Fitting a nanobody to a helix and strand surface

How does a binder cover greasy side chains when charges and exposed backbone lie right beside them? Shielding hydrocarbon from water is favorable, but a polar group that loses its water needs a new partner. That is the problem posed by our target, a periplasmic protein from Neisseriaceae. Every structure and binding outcome here comes from computer prediction rather than measurement.

The target sequence is: MNKKTALLAALALTAAVHTASAKDIKIQENSAGLDETLTQNLANTAVSMGVKEPLTIKKSGDGVSISGSNATRCNIKLNDGKIAGVSCK

The starting nanobody is: EVQLVESGGGLVQPGGSLRLSCAASGVTFSTSDVGWFRQAPGKGREFVATHERRGGSGRTNYADSVKGRFTISRDNAGNSVYLQMNSLRAEDTAVYYCLFQEPISPGRRYYNYYWGQGTQVTVSS

Structure prediction before any mutation:
């Protein structure tokens, strides 16, 4: 029995661990036309702000709109690949 | 692991000053674009100031609403970025977040984005 590792009752507290693994973010739709690495990094930002997987990522003006399985939706404004603003509602 | 810790927030009267600090670890600080964003209740996280390293040594940019009142600075040796906020107004009330945008590789315009957990600034009589 993995009691010390089963004392991973703290594991219920490791939701942050899931968000730390950017490559595991589920994206059901990506029409923004961005490189996969950039897409995952923007997805990480949206998830950290409350958007739940799986994500839908669309181009929106100078940035992206990211939504998911919950009501939270984020618009991330980009300037030359750098975040210039984030609006989550 | 990258960690950013903001500090220096608090309650201050209109016209007052605060200095925010953001200490970074686990990131290549000297090559990162660093900056400050803020979020008032019910609003988006808006740009405040940035201190760029890539593409322009020491270049700073400010939101129009804070120009002339806020000053961003960085200390590469101490892995820290600061926001000096003067002439504070009620509308500056927000949670202030530092953001590090670390370039991923030469020749590509892709970044890792690291956010701090925020420090509350409240400007009230």
């Amino acid at each position: 029995m993995n009691k010390k590792t089963a004392l991973l009752a703290a594991l219920a507290l490791t939701a942050a661990v899931h968000t730390a693994s950017a490559k595991d973010i589920k994206i059901q739709e990506n029409s923004a036309g961005l490189d996969e690495t950039l897409t995952q990094n923007l997805a990480n930002t949206a998830v950290s702000m409350g958007v739940k997987e799986p994500l839908t990522i669309k181009k929106s003006g100078d940035g992206v709109s990211i939504s998911g399985s919950n009501a939270t939706r984020c618009n991330i404004k980009l300037n030359d690949g750098k975040i210039a603003g984030v609006s989550c509602k | 692991e990258v960690q950013l810790v903001e500090s220096g927030g608090g309650l201050v009267q209109p016209g007052g000053s605060l200095r925010l600090s953001c200490a970074a670890s686990g990131v290549t600080f000297s090559t990162s674009d660093v900056g400050w964003f803020r979020q008032a209740p019910g609003k988006g996280r808006e740009f405040v100031a940035t201190h760029e390293r890539r593409g322009g040594s020491g270049r700073t940019n400010y939101a129009d609403s804070v120009k002339g009142r806020f000053t961003i600075s960085r200390d590469n040796a101490g892995n820290s970025v600061y926001l000096q906020m003067n002439s504070l107004r009620a509308e500056d009330t927000a949670v202030y977040y530092c953001l590090f945008q670390e370039p991923i590789s030469p020749g590509r315009r892709y970044y890792n984005y690291y956010w701090g957990q925020g420090t509350q600034v409240t400007v009230s009589s």

Numbering runs sequentially along each chain rather than by an antibody scheme. The target presents a helical face bearing Leu38, Asn41, Leu42, Thr45 and Met49, a strand from Lys82 to Ser87, and loop residues Asp35, Asp80 and Gly81. The nanobody meets these mainly with CDR3 and its framework. Every swap is in the nanobody, and each mutant is compared with the template, the best design so far.

We begin in CDR3 with Arg108Pro and Tyr113Phe, which are predicted to be very harmful. In the template, Arg108 only grazes the target's Asp35, while Tyr113 nestles among its Leu38, Asn41, Leu42 and Ile83 and hydrogen bonds to its Gly81 backbone. The mutant has no reliable placement. Proline may constrain the loop, but we cannot separate that from the missing hydroxyl.

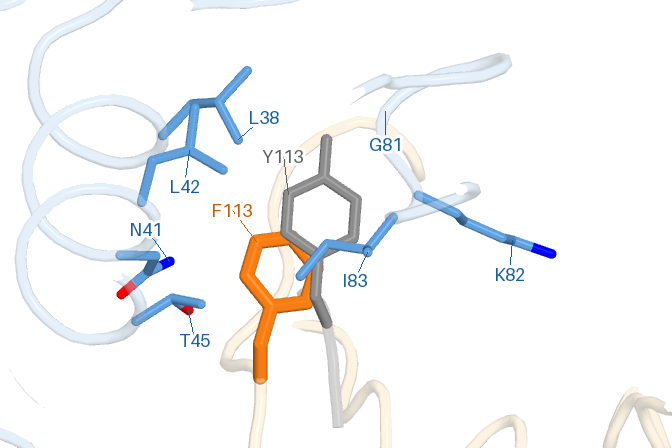
Tyr113Phe near target Leu38, Leu42 and Ile83, with the old side chain gray, the new one orange and target residues blue. In every panel, a dashed line is a polar contact in that particular model; a bond that most other predictions lack is treated as absent in the text.

Pairing Asn112Asp with Tyr113Phe, both in CDR3, is predicted to be harmful. Asp112 keeps the hydrogen bond to the target's Asn41, and Phe113 keeps the tyrosine's neighbors. However, the bond to target Gly81 disappears, and framework Trp115 loses touch with target Thr45. Either these losses or the new charge could be responsible.

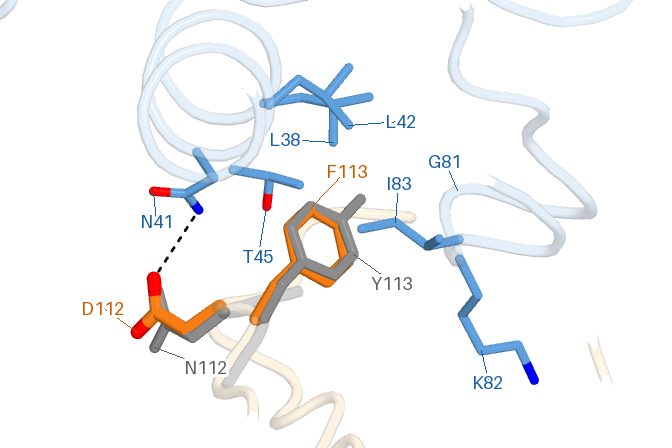
Tyr113Phe and Asn112Asp beside target Leu38, Asn41, Gly81 and Ile83.

The next mutant combines Tyr111Trp, Asn112Asp and Tyr113Phe, and is predicted to be severely harmful. The template's Tyr111, also in CDR3, lies against target Gly81 and Lys82, its backbone bonded to Asn41. Adding the larger ring to the previous pair leaves no dependable complex, so tryptophan seems unwelcome in this particular setting.

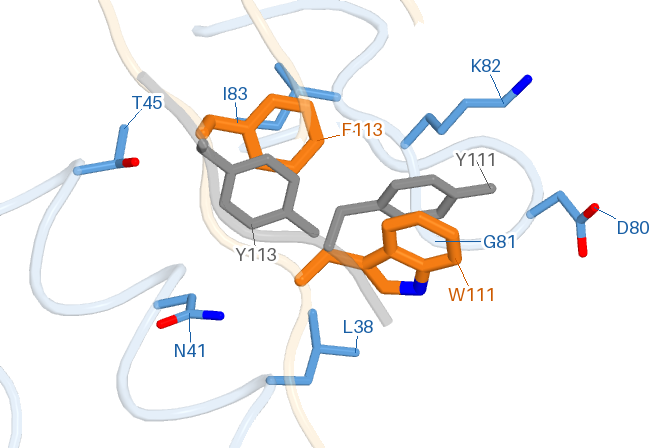
Tyr113Phe and Tyr111Trp laid onto the earlier pose, near target Asn41, Asp80 and Ile83.

What about Tyr111Trp and Asn112Asp alone? This too is predicted to be very harmful. Keeping Tyr113 does not rescue the placement. Both swapped positions normally bond to the target's Asn41, and changing them together may disturb that arrangement.

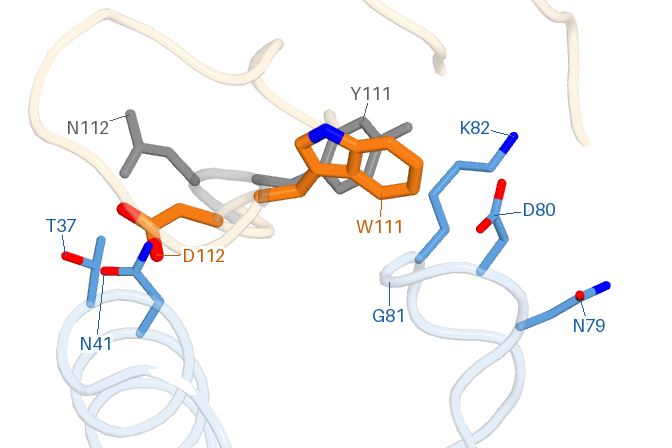
Tyr111Trp and Asn112Asp laid onto the earlier pose, near target Asn41, Asp80 and Lys82.

The CDR3 swaps Gln101Asn, Arg108Lys and Tyr110Asp are predicted to be strongly harmful, and the binding geometry becomes uncertain. The template's Gln101 rests on target Lys82 and Ile83, bonding to the latter's backbone, while Tyr110 covers target Asp35 and Leu38. Asparagine may be too short for that bond, and Asp110 could repel Asp35.

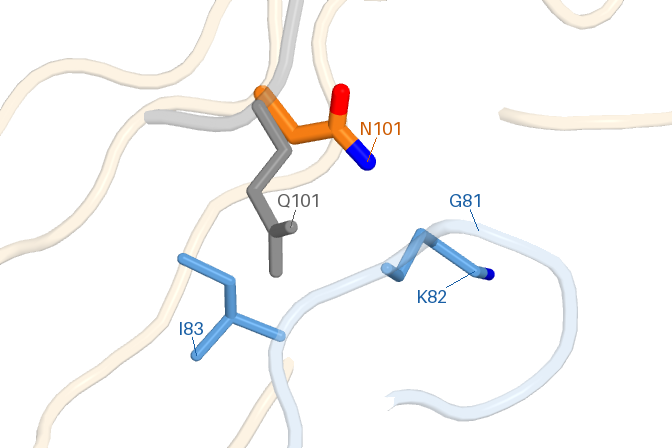
Gln101Asn laid onto the earlier pose, beside target Gly81, Lys82 and Ile83.

Now take Tyr110Ile, Tyr111Trp and Tyr113Phe. The combination is predicted to be helpful, and it becomes the template. Ile110 retains the target's Asp35 and Leu38 and also reaches Thr37. Trp111 keeps the tyrosine's contacts and adds a hydrogen bond to the target's Asp80 backbone, presumably through its ring NH. Phe113 stays in place without the Gly81 bond. The gains may outweigh that loss, although no single swap can take credit. Notice that both aromatic swaps fared badly in other company.

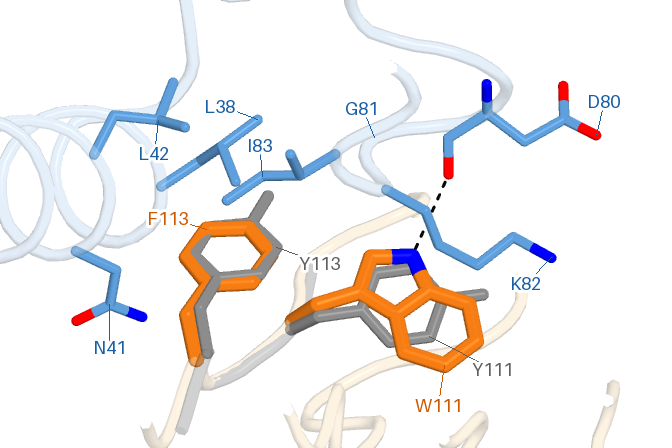
Tyr113Phe and Tyr111Trp among target Leu38, Asn41, Asp80 and Ile83.

From this template, Pro106Ser, Ile110Arg and Trp111Tyr are predicted to be harmful. CDR3 position 106 has no lasting target contact either way. Arg110 forms a salt bridge with the target's Asp35 but gives up Thr37 and Leu38, and Tyr111 lacks the bond to target Asp80. An exposed ion pair may be poor compensation for those losses.

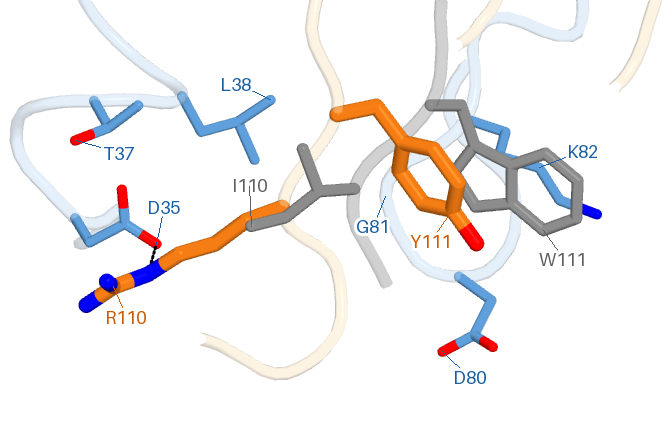
Trp111Tyr and Ile110Arg near target Asp35, Thr37, Leu38 and Asp80.

For Leu99Ile with Ile110Gly, the effect is predicted to be very harmful, with no settled placement. Leu99, at the base of CDR3, touches the target's Ile83, and isoleucine moves its branch closer to the backbone. Glycine removes the side chain covering target Thr37 and Leu38 and may also loosen the loop.

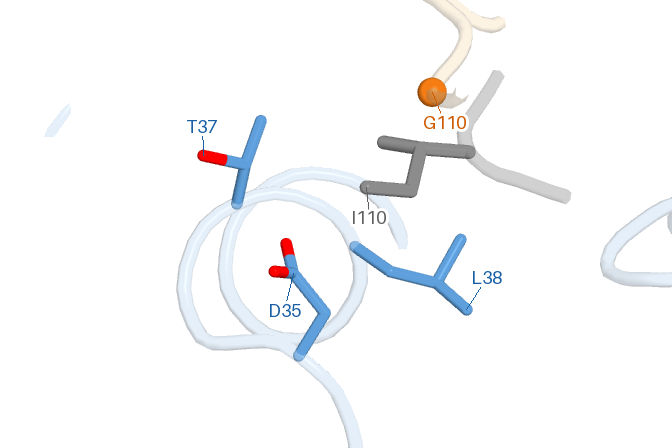
Ile110Gly laid onto the earlier pose, beside target Asp35, Thr37 and Leu38.

Leu99Phe with Phe113Tyr is predicted to be markedly harmful. Phe99 still touches the target's Ile83, and Tyr113 recovers the bond to Gly81. Yet in the framework, Phe37 loses target Ile83 and Trp115 loses a hydrogen bond the template makes to Thr45. Since tyrosine served at 113 in the starting design, crowding by Phe99 is a plausible, unproven cause.

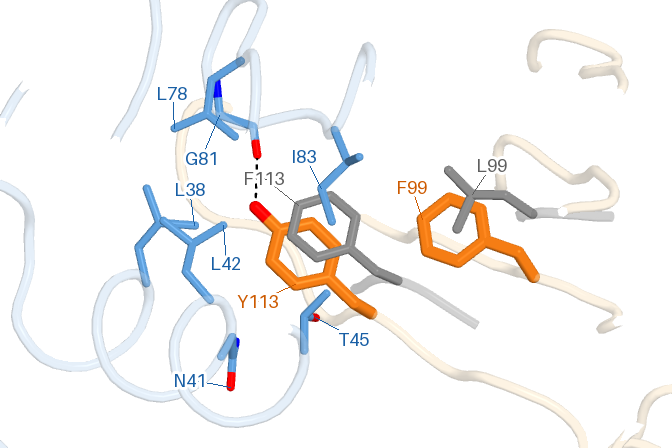
Phe113Tyr and Leu99Phe near target Leu42, Thr45, Gly81 and Ile83.

Another mutant carries Arg108Ile, Asn112Met and Phe113Arg, a set predicted to be severely harmful. No trustworthy complex emerges. Arg108 has no steady partner in the template, but methionine cannot reproduce Asn112's bond to target Asn41. Arginine at 113 would also push a charge among the target's Leu38, Leu42 and Ile83, which is probably costly.

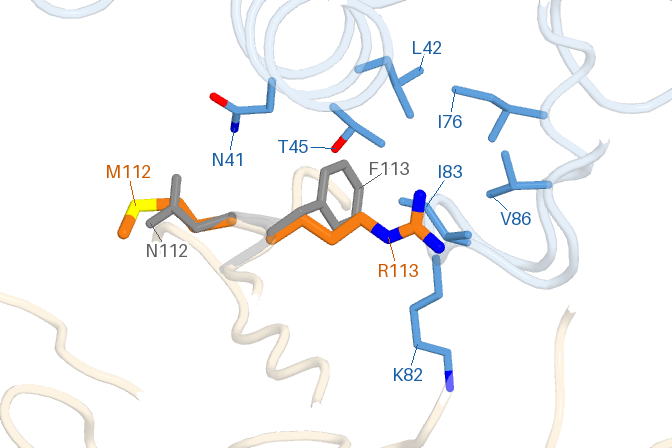
Phe113Arg and Asn112Met laid onto the earlier pose, near target Asn41, Leu42 and Ile83.

Gln101Tyr and Trp111Gln are predicted to be very harmful, leaving the docking unresolved. The template uses these side chains to bond to the target backbone at Ile83 and Asp80, respectively. The replacements can also form hydrogen bonds, but probably with the wrong reach, and glutamine offers no broad ring to target Gly81 and Lys82.

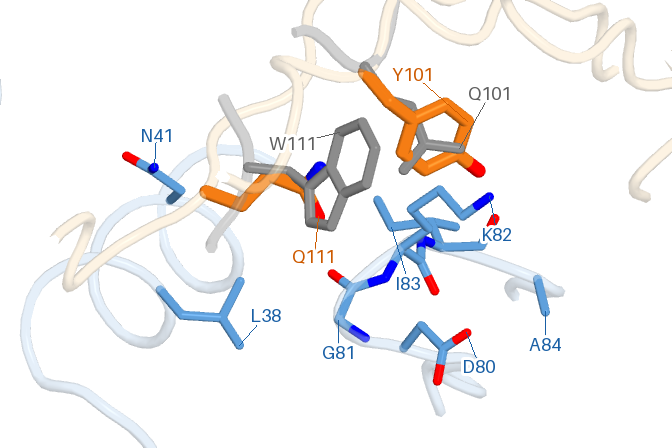
Trp111Gln and Gln101Tyr laid onto the earlier pose, near target Asp80, Lys82 and Ile83.

With Arg109Leu and Phe113Leu, the change is predicted to be strongly harmful, and the placement is again unreliable. In this template, CDR3's Arg109 forms a salt bridge with the target's Asp80, which leucine cannot do. Leu113 remains nonpolar but may fill the space between helix and strand less well than a ring.

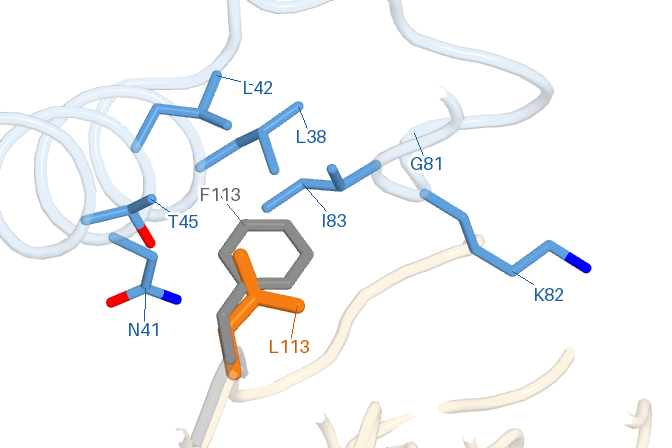
Phe113Leu laid onto the earlier pose, among target Leu38, Leu42 and Ile83.

Next come Arg108Lys and Asn112Lys. They are predicted to be helpful, and both pass into the new template. Lys108, like the arginine, holds no steady target contact. Lys112 leans against the target's Asn41 without the former hydrogen bond, so that bond appears dispensable. The contacts do not explain the gain.

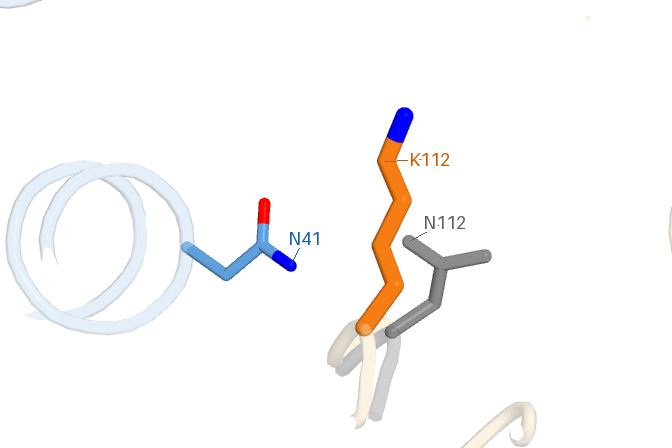
Asn112Lys beside target Asn41.

Together, Gln101Met and Phe113His are predicted to be very harmful and yield no convincing pose. Methionine resembles glutamine in length but lacks the amide that bonds to the target's Ile83 backbone. Histidine keeps a ring at 113, though its polar nitrogens may suit target Leu38 and Leu42 poorly.

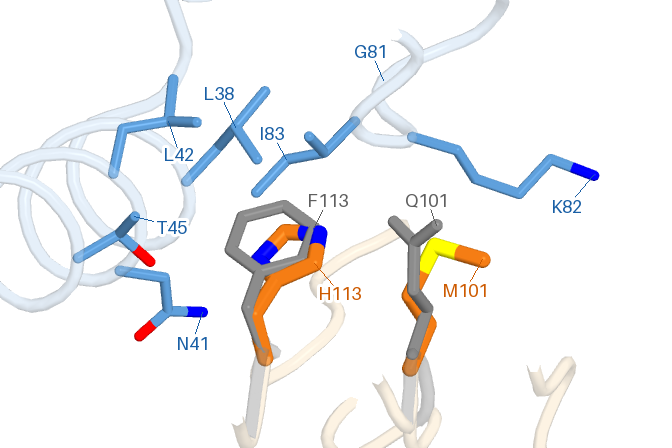
Phe113His and Gln101Met laid onto the earlier pose, near target Leu38, Leu42 and Ile83.

Consider Asp33Tyr, Trp111Asp and Phe113Trp, which are predicted to be severely harmful. The template's Asp33, in CDR1, forms a salt bridge with target Lys82, and tyrosine removes that charge. Asp111 would replace a ring with an acid near the target's Asp80, while Trp113 may be too bulky. With no stable placement, we cannot apportion blame.

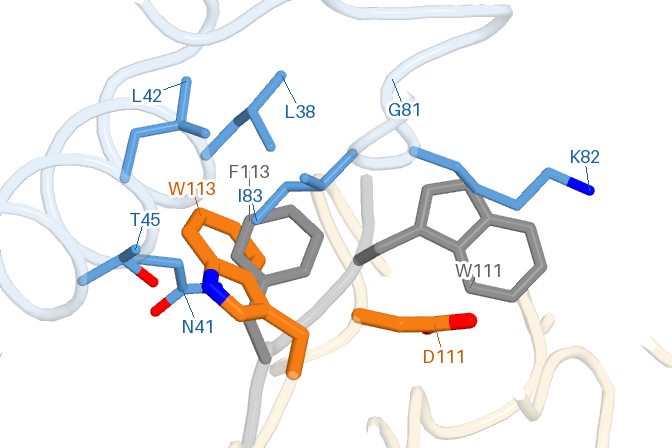
Phe113Trp and Trp111Asp laid onto the earlier pose, near target Leu38, Lys82 and Ile83.

The mutant with Leu99Gly, Arg109Ile and Phe113Leu is predicted to be very harmful, and its pose is uncertain. The swaps at 99 and 113 strip away material around the target's Ile83, perhaps leaving a cavity. Ile109 also removes the positive charge beside target Asp80.

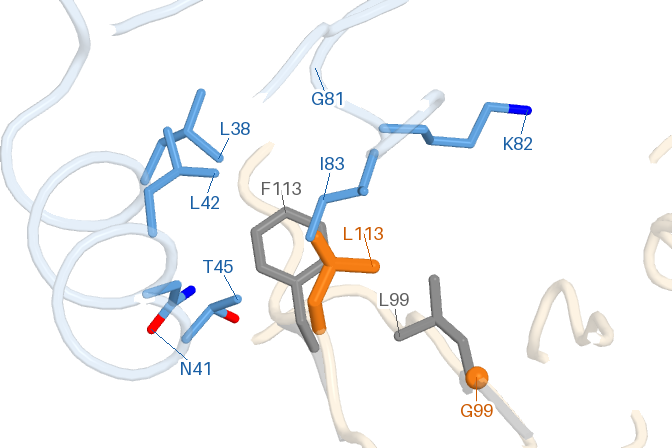
Phe113Leu and Leu99Gly laid onto the earlier pose, near target Leu38, Leu42 and Ile83.

The best design overall therefore carries Arg108Lys, Tyr110Ile, Tyr111Trp, Asn112Lys and Tyr113Phe. It is predicted to be a large improvement on the start, with moderate confidence in its interface.

Its sequence is: EVQLVESGGGLVQPGGSLRLSCAASGVTFSTSDVGWFRQAPGKGREFVATHERRGGSGRTNYADSVKGRFTISRDNAGNSVYLQMNSLRAEDTAVYYCLFQEPISPGKRIWKFYWGQGTQVTVSS

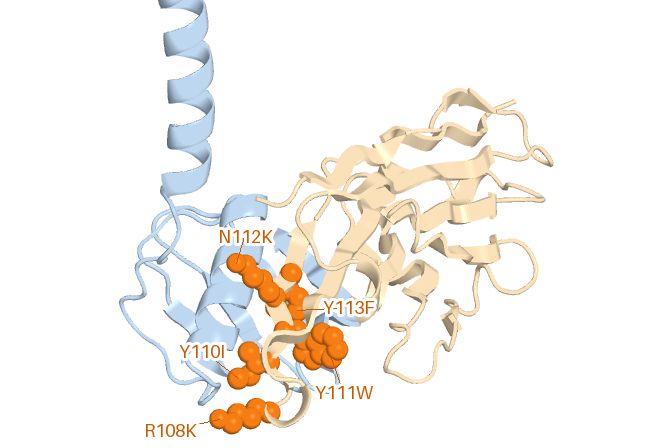
The final complex, with the target pale blue, the nanobody pale orange and side chains that differ from the start as orange spheres.

So what does this target want? The predictions favor a nonpolar core around its Ile83, built from the nanobody's Phe37, Leu99, Phe113 and Trp115, with the ring at 113 also covering target Leu38 and Leu42. They favor a branched hydrocarbon at 110, against target Thr37 and Leu38. The target's backbone finds partners in nanobody Gln101 at Ile83, Trp111 at Asp80, and the main chain of framework Arg45 at Val86. Around the edge, the favored design keeps an acid at 33 for target Lys82, arginine at 109 beside target Asp80, and lysines at 108 and 112, whose contribution remains unexplained.

The predictions disfavor mutants that put acids at 110 through 112, replace Gln101, resize Leu99, or use leucine, histidine, arginine or tryptophan at 113. Because the swaps came in groups, these are cautions about combinations, and a side chain should be judged together with its neighbors.